Redesigning a minibinder against an Oceanithermus cupin

Target, a cupin type-2 domain-containing protein from Oceanithermus (possibly one domain of it): MEVRTLRELVRFDAEKKQKIPIFDSPQLYYDLYTLLPGQRQRPFAFKRSDKIVYVLEGVLRASVDGESADLAAGQALRVPAGAVNSLENAGDEPVVALVVVAPHPQCPKRKKARPGLRPGAG

Starting binder, 83 residues: QRYRRRYDDGYTTTPEERGRTLRYLYRRGRLTARQRREYEAYLRAVASGNLQDEYYEDPNYYENENVTYYSEAEAERIRRRRQ

A model of the two together, with the target as the first chain:
Amino acid sequence: MEVRTLRELVRFDAEKKQKIPIFDSPQLYYDLYTLLPGQRQRPFAFKRSDKIVYVLEGVLRASVDGESADLAAGQALRVPAGAVNSLENAGDEPVVALVVVAPHPQCPKRKKARPGLRPGAG
Amino acid sequence: QRYRRRYDDGYTTTPEERGRTLRYLYRRGRLTARQRREYEAYLRAVASGNLQDEYYEDPNYYENENVTYYSEAEAERIRRRRQ
């Protein structure tokens, strides 16, 4: 039996949104997402996994395949497999959300890094 | 036993979006000295009309059978086609 106290896991970072693991198994993963005002997840899709987003605090703007909605605390969104999604804190207060992805997306088979694309990286 | 690595789903930002984050922290007294200088530069850019409207995209070159990353331009094309 694994128990986590989510309030103890919440952290924000001034540089980018945070993706904080709660549970991770071969079948699925379950994360906290935290976003300060102006922070955003880039667009991407899971080919074979659904993503569930449940907002705990604040208002999260979600976009799924060209359809956008603002999710308040207590609301949930399903991003079906194949759908391109992005998440944004377009408001003025911090956002905390729970994210489940199932089935677990496999790790990248090949890691490729191409330095020199970041401005001022040093 | 090895287990699967977690994904980095990446982030992007514009100078305007970054400015909003810095403003939030400024109003609460939570900026470091470096972030304060960054916020002051943002404010000068806004005042002079020189704020660049460009995305900074974390370069992510990972390949995965189950994960596809999109640029903001690609995502915008998909949004237009589905509206």

The site centres on the target's stretch from Leu36 to Lys47, flanked by Ala14 to Lys16 and the loop around Pro105. The binder meets it with an N-terminal loop, three helices, a long middle loop and a short strand. All structures and outcomes here are computational predictions, untested by experiment. Each trial makes replacements in the binder and is compared with the working design, the best so far.

Trial 1. E65P replaces a glutamate just before the binder's strand that forms a salt bridge with the target's Lys109. The change is predicted to improve binding and enters the working design. The salt bridge goes, but the backbone of Pro65 hydrogen-bonds to the target's Lys47. Proline restricts the backbone, so it may hold this approach to the strand in a suitable shape.

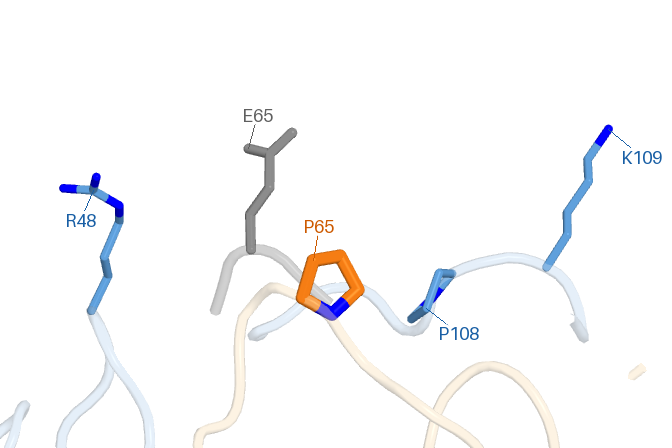
E65P near the target's Arg48, Pro108 and Lys109, with the old side chain gray, the new one orange and target residues blue, as in all close-ups. Here and below, any dashes link polar atoms that lie close in one sampled model; the discussion ignores those that don't recur across predictions.

Trial 2. Y55F removes the hydroxyl from a middle-loop tyrosine that only grazes the target's Arg40. Predicted affinity is essentially unchanged, and the working design keeps tyrosine. Phe55 does rest against Arg40, while the binder's Arg82 loses its contacts with the target's Asp65 backbone and Gly66. The hydroxyl seems to matter little here.

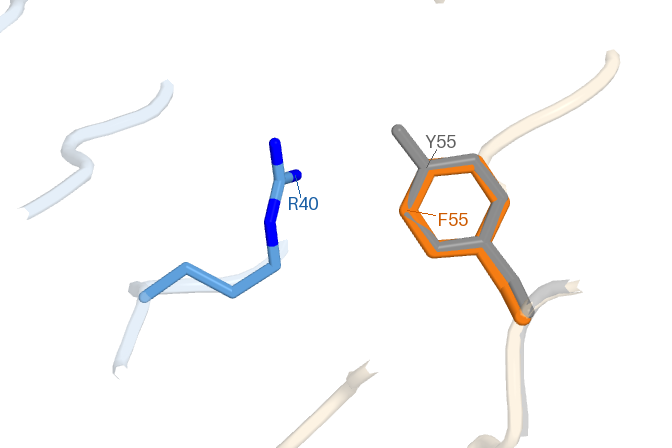
Y55F beside the target's Arg40.

Trial 3. R6E and Y69M come together. The binder's Arg6, in the N-terminal loop, forms salt bridges with the target's Asp24 and Asp31 and lies against Pro21 and Tyr29; Tyr69, in the strand, brushes the target's Arg42 to Phe44. Predicted binding holds level, and neither is kept. Glu6 leaves the acidic patch, while Met69 packs against Arg42 and Phe44. The binder's Arg4 and Arg5 pick up the target's Cys107 and Tyr29 respectively, so the loop may compensate by rearranging.

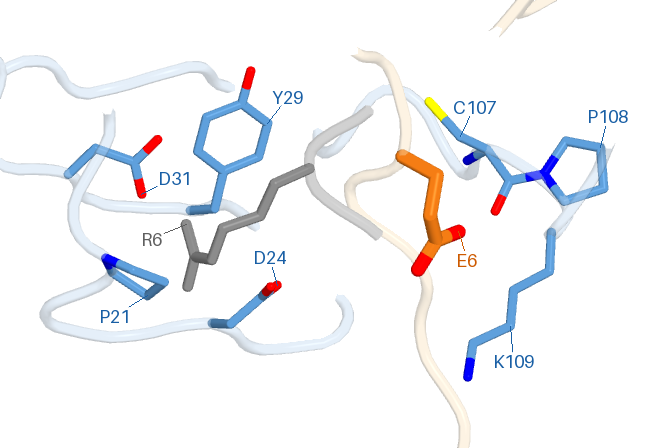
R6E with the target's Asp24, Tyr29, Asp31 and Cys107.

Trial 4. R18E and E72R reverse two charges. Arg18 in helix 1 pairs with the target's Glu15 and hydrogen-bonds to the Ala14 backbone; Glu72 in helix 3 pairs with the target's Arg40 and lies on Pro43. Predicted affinity falls sharply, and both are dropped. The binder can no longer be placed reliably. Each replacement would turn an attraction into a repulsion, a plausible cause, though their shares cannot be separated.

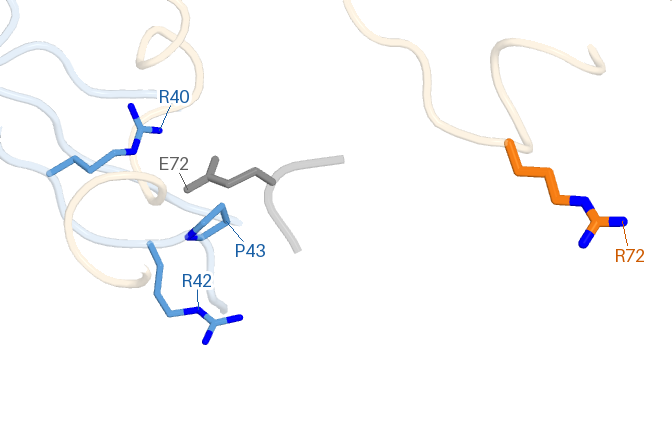
E72R, superimposed on the earlier pose, with the target's Arg40, Arg42 and Pro43.

Trial 5. A33P in helix 2 and E63P in the middle loop replace residues that have no lasting contact with the target. The pair is predicted to improve binding, and both are carried forward. Neither proline engages the target, although the binder's Arg28 gains a salt bridge to the target's Glu93. Stiffening of the binder is a possible explanation, but either proline could be responsible.

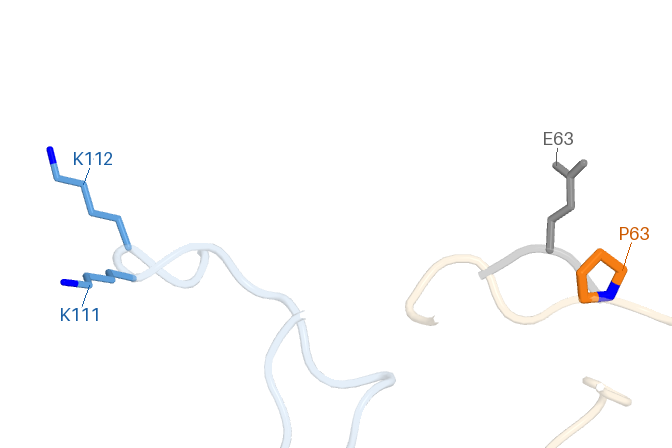
E63P with the target's Lys111 and Lys112.

Trial 6. R20W and T21H alter neighbours in helix 1. Arg20 lies on the target's Gly38 and hydrogen-bonds to the backbone of Ala90 and Gly91; Thr21 sits against the target's Leu36 and hydrogen-bonds to the Pro37 backbone. Together they are predicted to impair binding severely and are set aside. No dependable binding arrangement emerges. The helix runs close to the target's main chain here and probably cannot accommodate one or both rings.

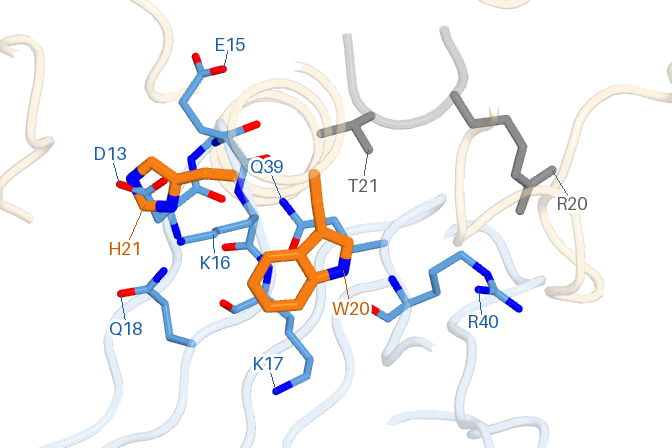
R20W and T21H, superimposed on the earlier pose, with the target's Asp13 to Gln18, Gln39 and Arg40.

Trial 7. D8Y replaces an N-terminal loop aspartate paired with the target's Lys16, and N66H an asparagine just before the strand that hydrogen-bonds to the backbone of the target's Lys47 and Pro105. Predicted affinity falls, so the working design stands. His66 preserves those hydrogen bonds and also touches Gln106, whereas Tyr8 finds no regular partner. The lost salt bridge is the likelier cause, though it is not tested alone.

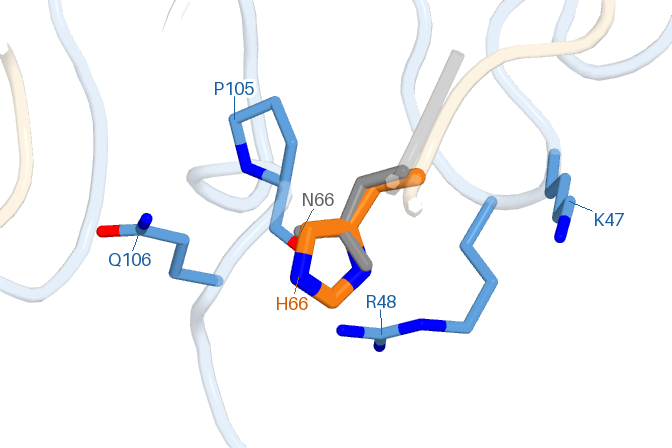
N66H among the target's Lys47, Arg48, Pro105 and Gln106.

Trial 8. Y61E puts an acid in place of a middle-loop tyrosine that makes only glancing contact with the target's Arg42. This is predicted to impair binding heavily, and tyrosine stays. The position of the whole binder becomes uncertain. So slight a contact does not explain the loss; perhaps the ring supports the binder's own structure.

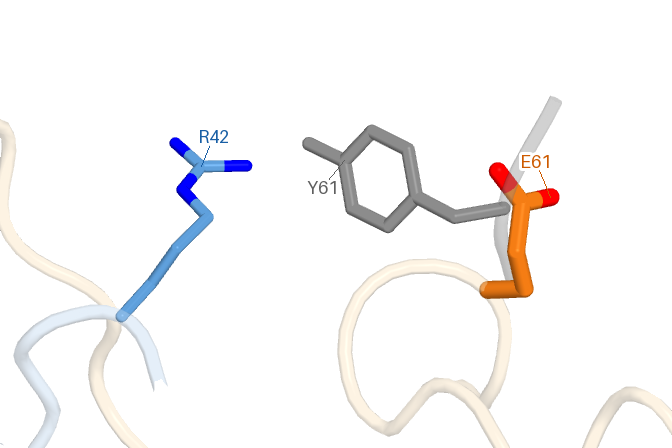
Y61E near the target's Arg42.

Trial 9. Y3M and A75R act at opposite ends of the binder. Tyr3 lies along the target's Asp24 to Pro26, and Ala75 in helix 3 against the target's Pro43. There is a large fall in predicted affinity, and neither is retained. No convincing complex is found. Arginine may be too long for the alanine's space and would bring positive charge near Arg40 and Arg42, but losing the tyrosine ring could also matter.

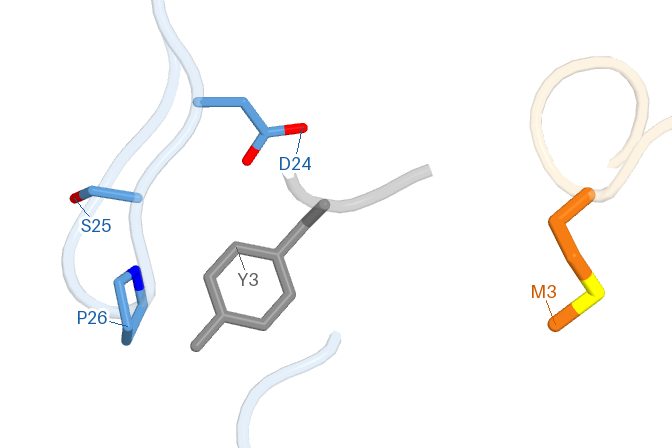
Y3M, superimposed on the earlier pose, with the target's Asp24, Ser25 and Pro26.

Trial 10. R20T shortens the helix 1 arginine that reaches the backbone of the target's Ala90 and Gly91. Predicted binding barely moves, and the working design keeps arginine. Thr20 gives up those hydrogen bonds and settles against the target's Pro37 and Gly38. The bonds thus appear dispensable, which suggests that the loss in trial 6 came from tryptophan's bulk, from changing Thr21, or both.

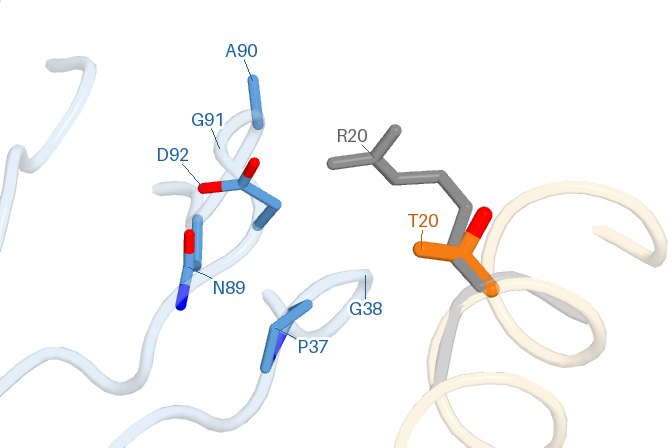
R20T with the target's Pro37, Gly38 and Asn89 to Asp92.

Trial 11. R30Q changes a loop residue between helices 1 and 2 with no persistent target contact, and Y55F returns, the tyrosine now resting on the target's Arg40. Predicted affinity rises, and both join the working design. Phe55 stays on Arg40, and Gln30 remains off the interface. Y55F alone was neutral in trial 2, which points towards R30Q, but the background has since changed. The contacts do not account for the gain.

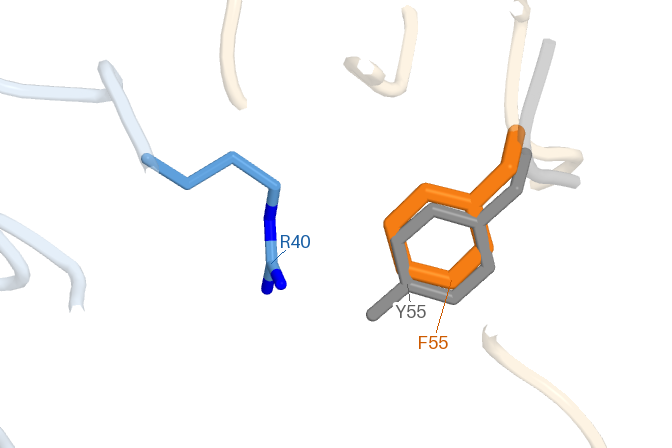
Y55F against the target's Arg40.

Trial 12. T12I and T68I exchange two threonines for isoleucine. Thr12, ahead of helix 1, skims the target's Arg40 and Arg42; Thr68 in the strand pairs backbone to backbone with the target's Ala45. The combination is predicted to impair binding and is discarded. Ile12 packs against both arginines, and Ile68 keeps the pairing and touches Lys47. However, the binder's Asp9 loses its hydrogen bond to Arg42, and its Arg34 the salt bridge to Glu15. The added packing may come at the expense of polar contacts elsewhere.

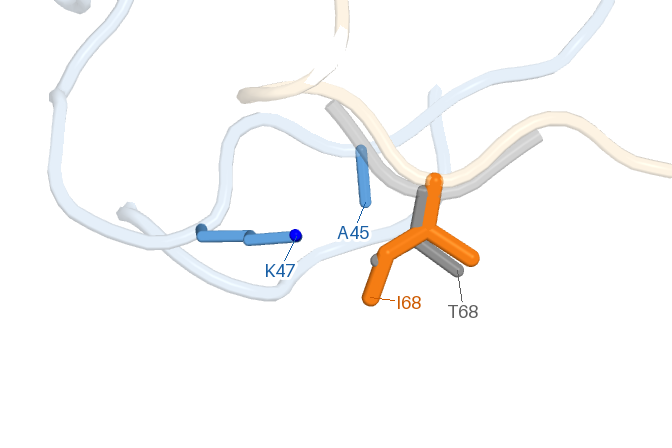
T68I with the target's Ala45 and Lys47.

Trial 13. E17N removes a helix 1 charge that pairs with the target's Arg40 but also sits near its Glu88. Q35N shortens a helix 2 residue hydrogen-bonded to the target's Glu15. The prediction for binding is much the same, and neither is adopted. Asn35 still reaches Glu15, and Asn17 stays against Gly38. Losing an attraction and a repulsion together may roughly cancel.

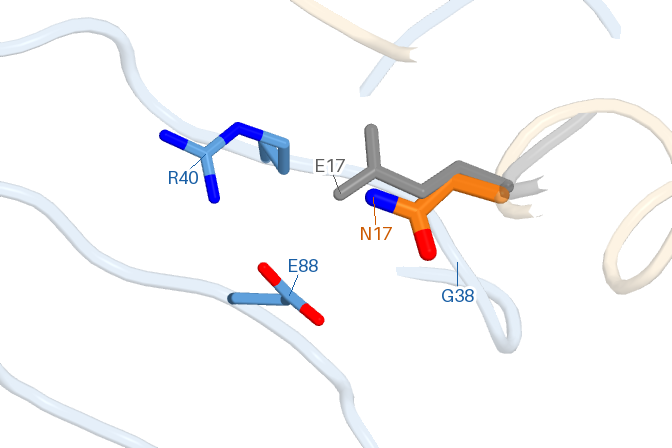
E17N with the target's Gly38, Arg40 and Glu88.

Trial 14. R5F and R34K replace two arginines. Arg5, in the N-terminal loop, now lies on the target's Tyr29 and pairs with Asp31; Arg34 in helix 2 pairs with the target's Glu15. Predicted affinity falls, and both arginines stay. Neither new residue holds a contact. Phenylalanine has no charge to offer, and lysine may lack the reach and hydrogen-bonding geometry of arginine. Either loss could explain the result.

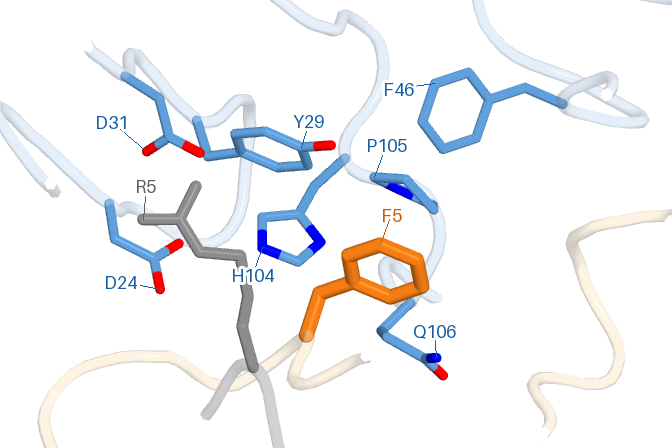
R5F with the target's Asp24, Tyr29, Asp31 and His104 to Gln106.

Trial 15. T68I is tried alone, at the strand position paired with the target's Ala45. It is predicted to impair binding greatly, and threonine remains. Ile68 loses the pairing and has no stable target contact, and the binder's Asp9 parts from the target's Lys19. Both trials containing Ile68 fare poorly, suggesting that threonine's smaller, polar side chain suits this position. Yet the pairing survived in trial 12, so isoleucine does not simply block it, and the mechanism is unclear.

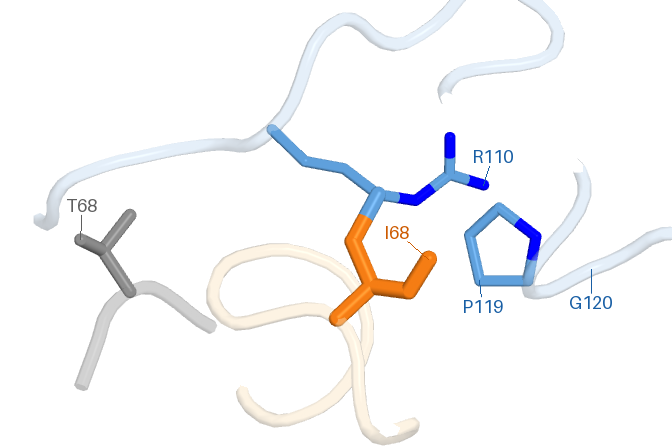
T68I, with the earlier binder superimposed on the new pose, and the target's Arg110, Pro119 and Gly120.

Trial 16. R18K replaces the helix 1 arginine that binds the target's Glu15 and Ala14 backbone, and R82L an arginine in helix 3 that hardly reaches the target's Asp65. Predicted affinity drops steeply, and neither is kept. The binder has no well-defined placement. Arg18 is the stronger suspect, since its guanidinium can serve both partners more readily than lysine's amine. Trial 4 agrees, but neither trial isolates this position.

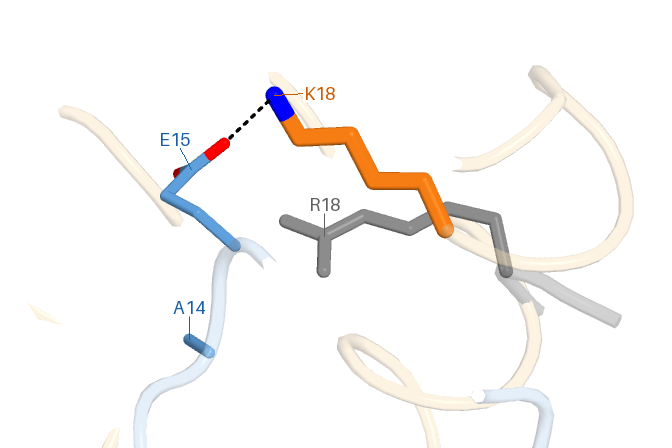
R18K beside the target's Ala14 and Glu15.

Trial 17. E57V removes a middle-loop salt bridge to the target's Arg42, and Y69E replaces the strand tyrosine lying on the target's Arg42 and Phe44. The pair is predicted to impair binding by a wide margin and is left behind. Glu69 takes over the salt bridge and still touches Phe44, but Val57 disengages, and the binder's Leu25 and Phe55 leave Leu36 and Arg40. Moving the acid apparently does not substitute for the original arrangement. With methionine tolerated in trial 3, position 69 may prefer a largely nonpolar side chain.

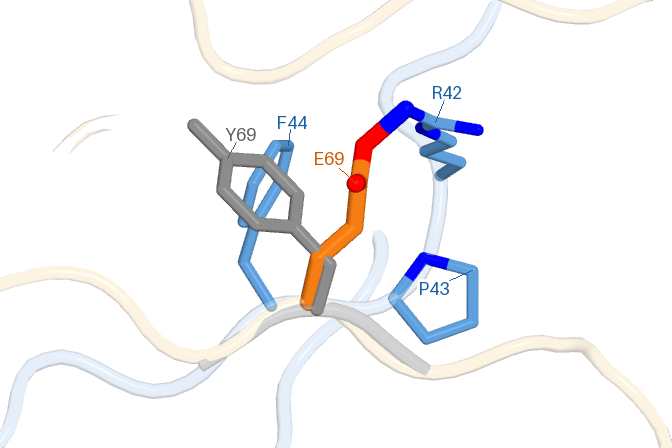
Y69E with the target's Arg42, Pro43 and Phe44.

Trial 18. F55D and Y70L replace two aromatics. Phe55 rests on the target's Arg40; Tyr70, just after the strand, pairs with the backbone of the target's Pro43 and covers Pro43, Phe44 and Val84. A large fall in predicted affinity follows, and the working design is unchanged. No trustworthy fit to the target is found. Aspartate could attract Arg40 but lacks a flat packing surface, and leucine may underfill the tyrosine's patch; either could be the cause.

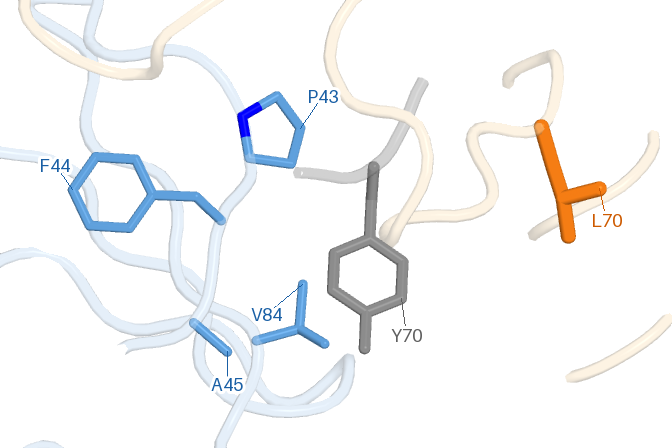
Y70L, superimposed on the earlier pose, with the target's Pro43, Phe44, Ala45 and Val84.

The best design is the one from trial 11, carrying R30Q, A33P, Y55F, E63P and E65P. It is predicted to bind far better than the start, with a confidently modelled interface.

Final binder: QRYRRRYDDGYTTTPEERGRTLRYLYRRGQLTPRQRREYEAYLRAVASGNLQDEFYEDPNYYPNPNVTYYSEAEAERIRRRRQ

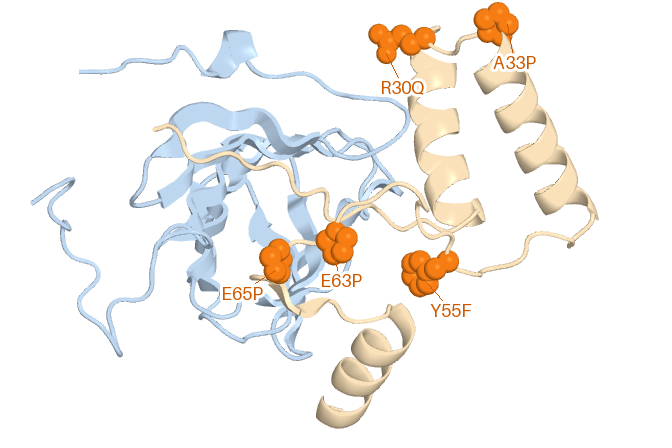
The final complex, with the target pale blue, the binder pale orange and side chains that differ from the start as orange spheres.

For this target, the predictions favor a binder that pairs its backbone with the target's Pro43, Ala45 and Lys47, here through binder positions 70, 68 and 66. They favor threonine at 68, a largely nonpolar side chain at 69, and an aromatic at 70 over Phe44 and Val84. Proline at 65 helps, and further gains come from sets of changes mostly outside the interface, including prolines at 33 and 63.

Along the binder's helix 1, the favored arrangement has a small Thr21 against the target's Leu36 and Pro37, with Tyr24 and Leu25 packing alongside; position 20 accepts arginine or threonine. Charges are best kept complementary: binder arginines at 18 and 34 for the target's Glu15 and at 5 for Asp31, and binder acids at 8, 57 and 72 for the target's Lys16, Arg42 and Arg40. Position 55 suits either phenylalanine or tyrosine against Arg40.

The clearest replacements to avoid, each tested alone, are isoleucine at 68 and glutamate at 61. On the weaker evidence of paired replacements, the predictions also disfavor charge reversals at 18 and 72, lysine for the arginines facing Glu15, and bulky side chains at 20, 21 and 75.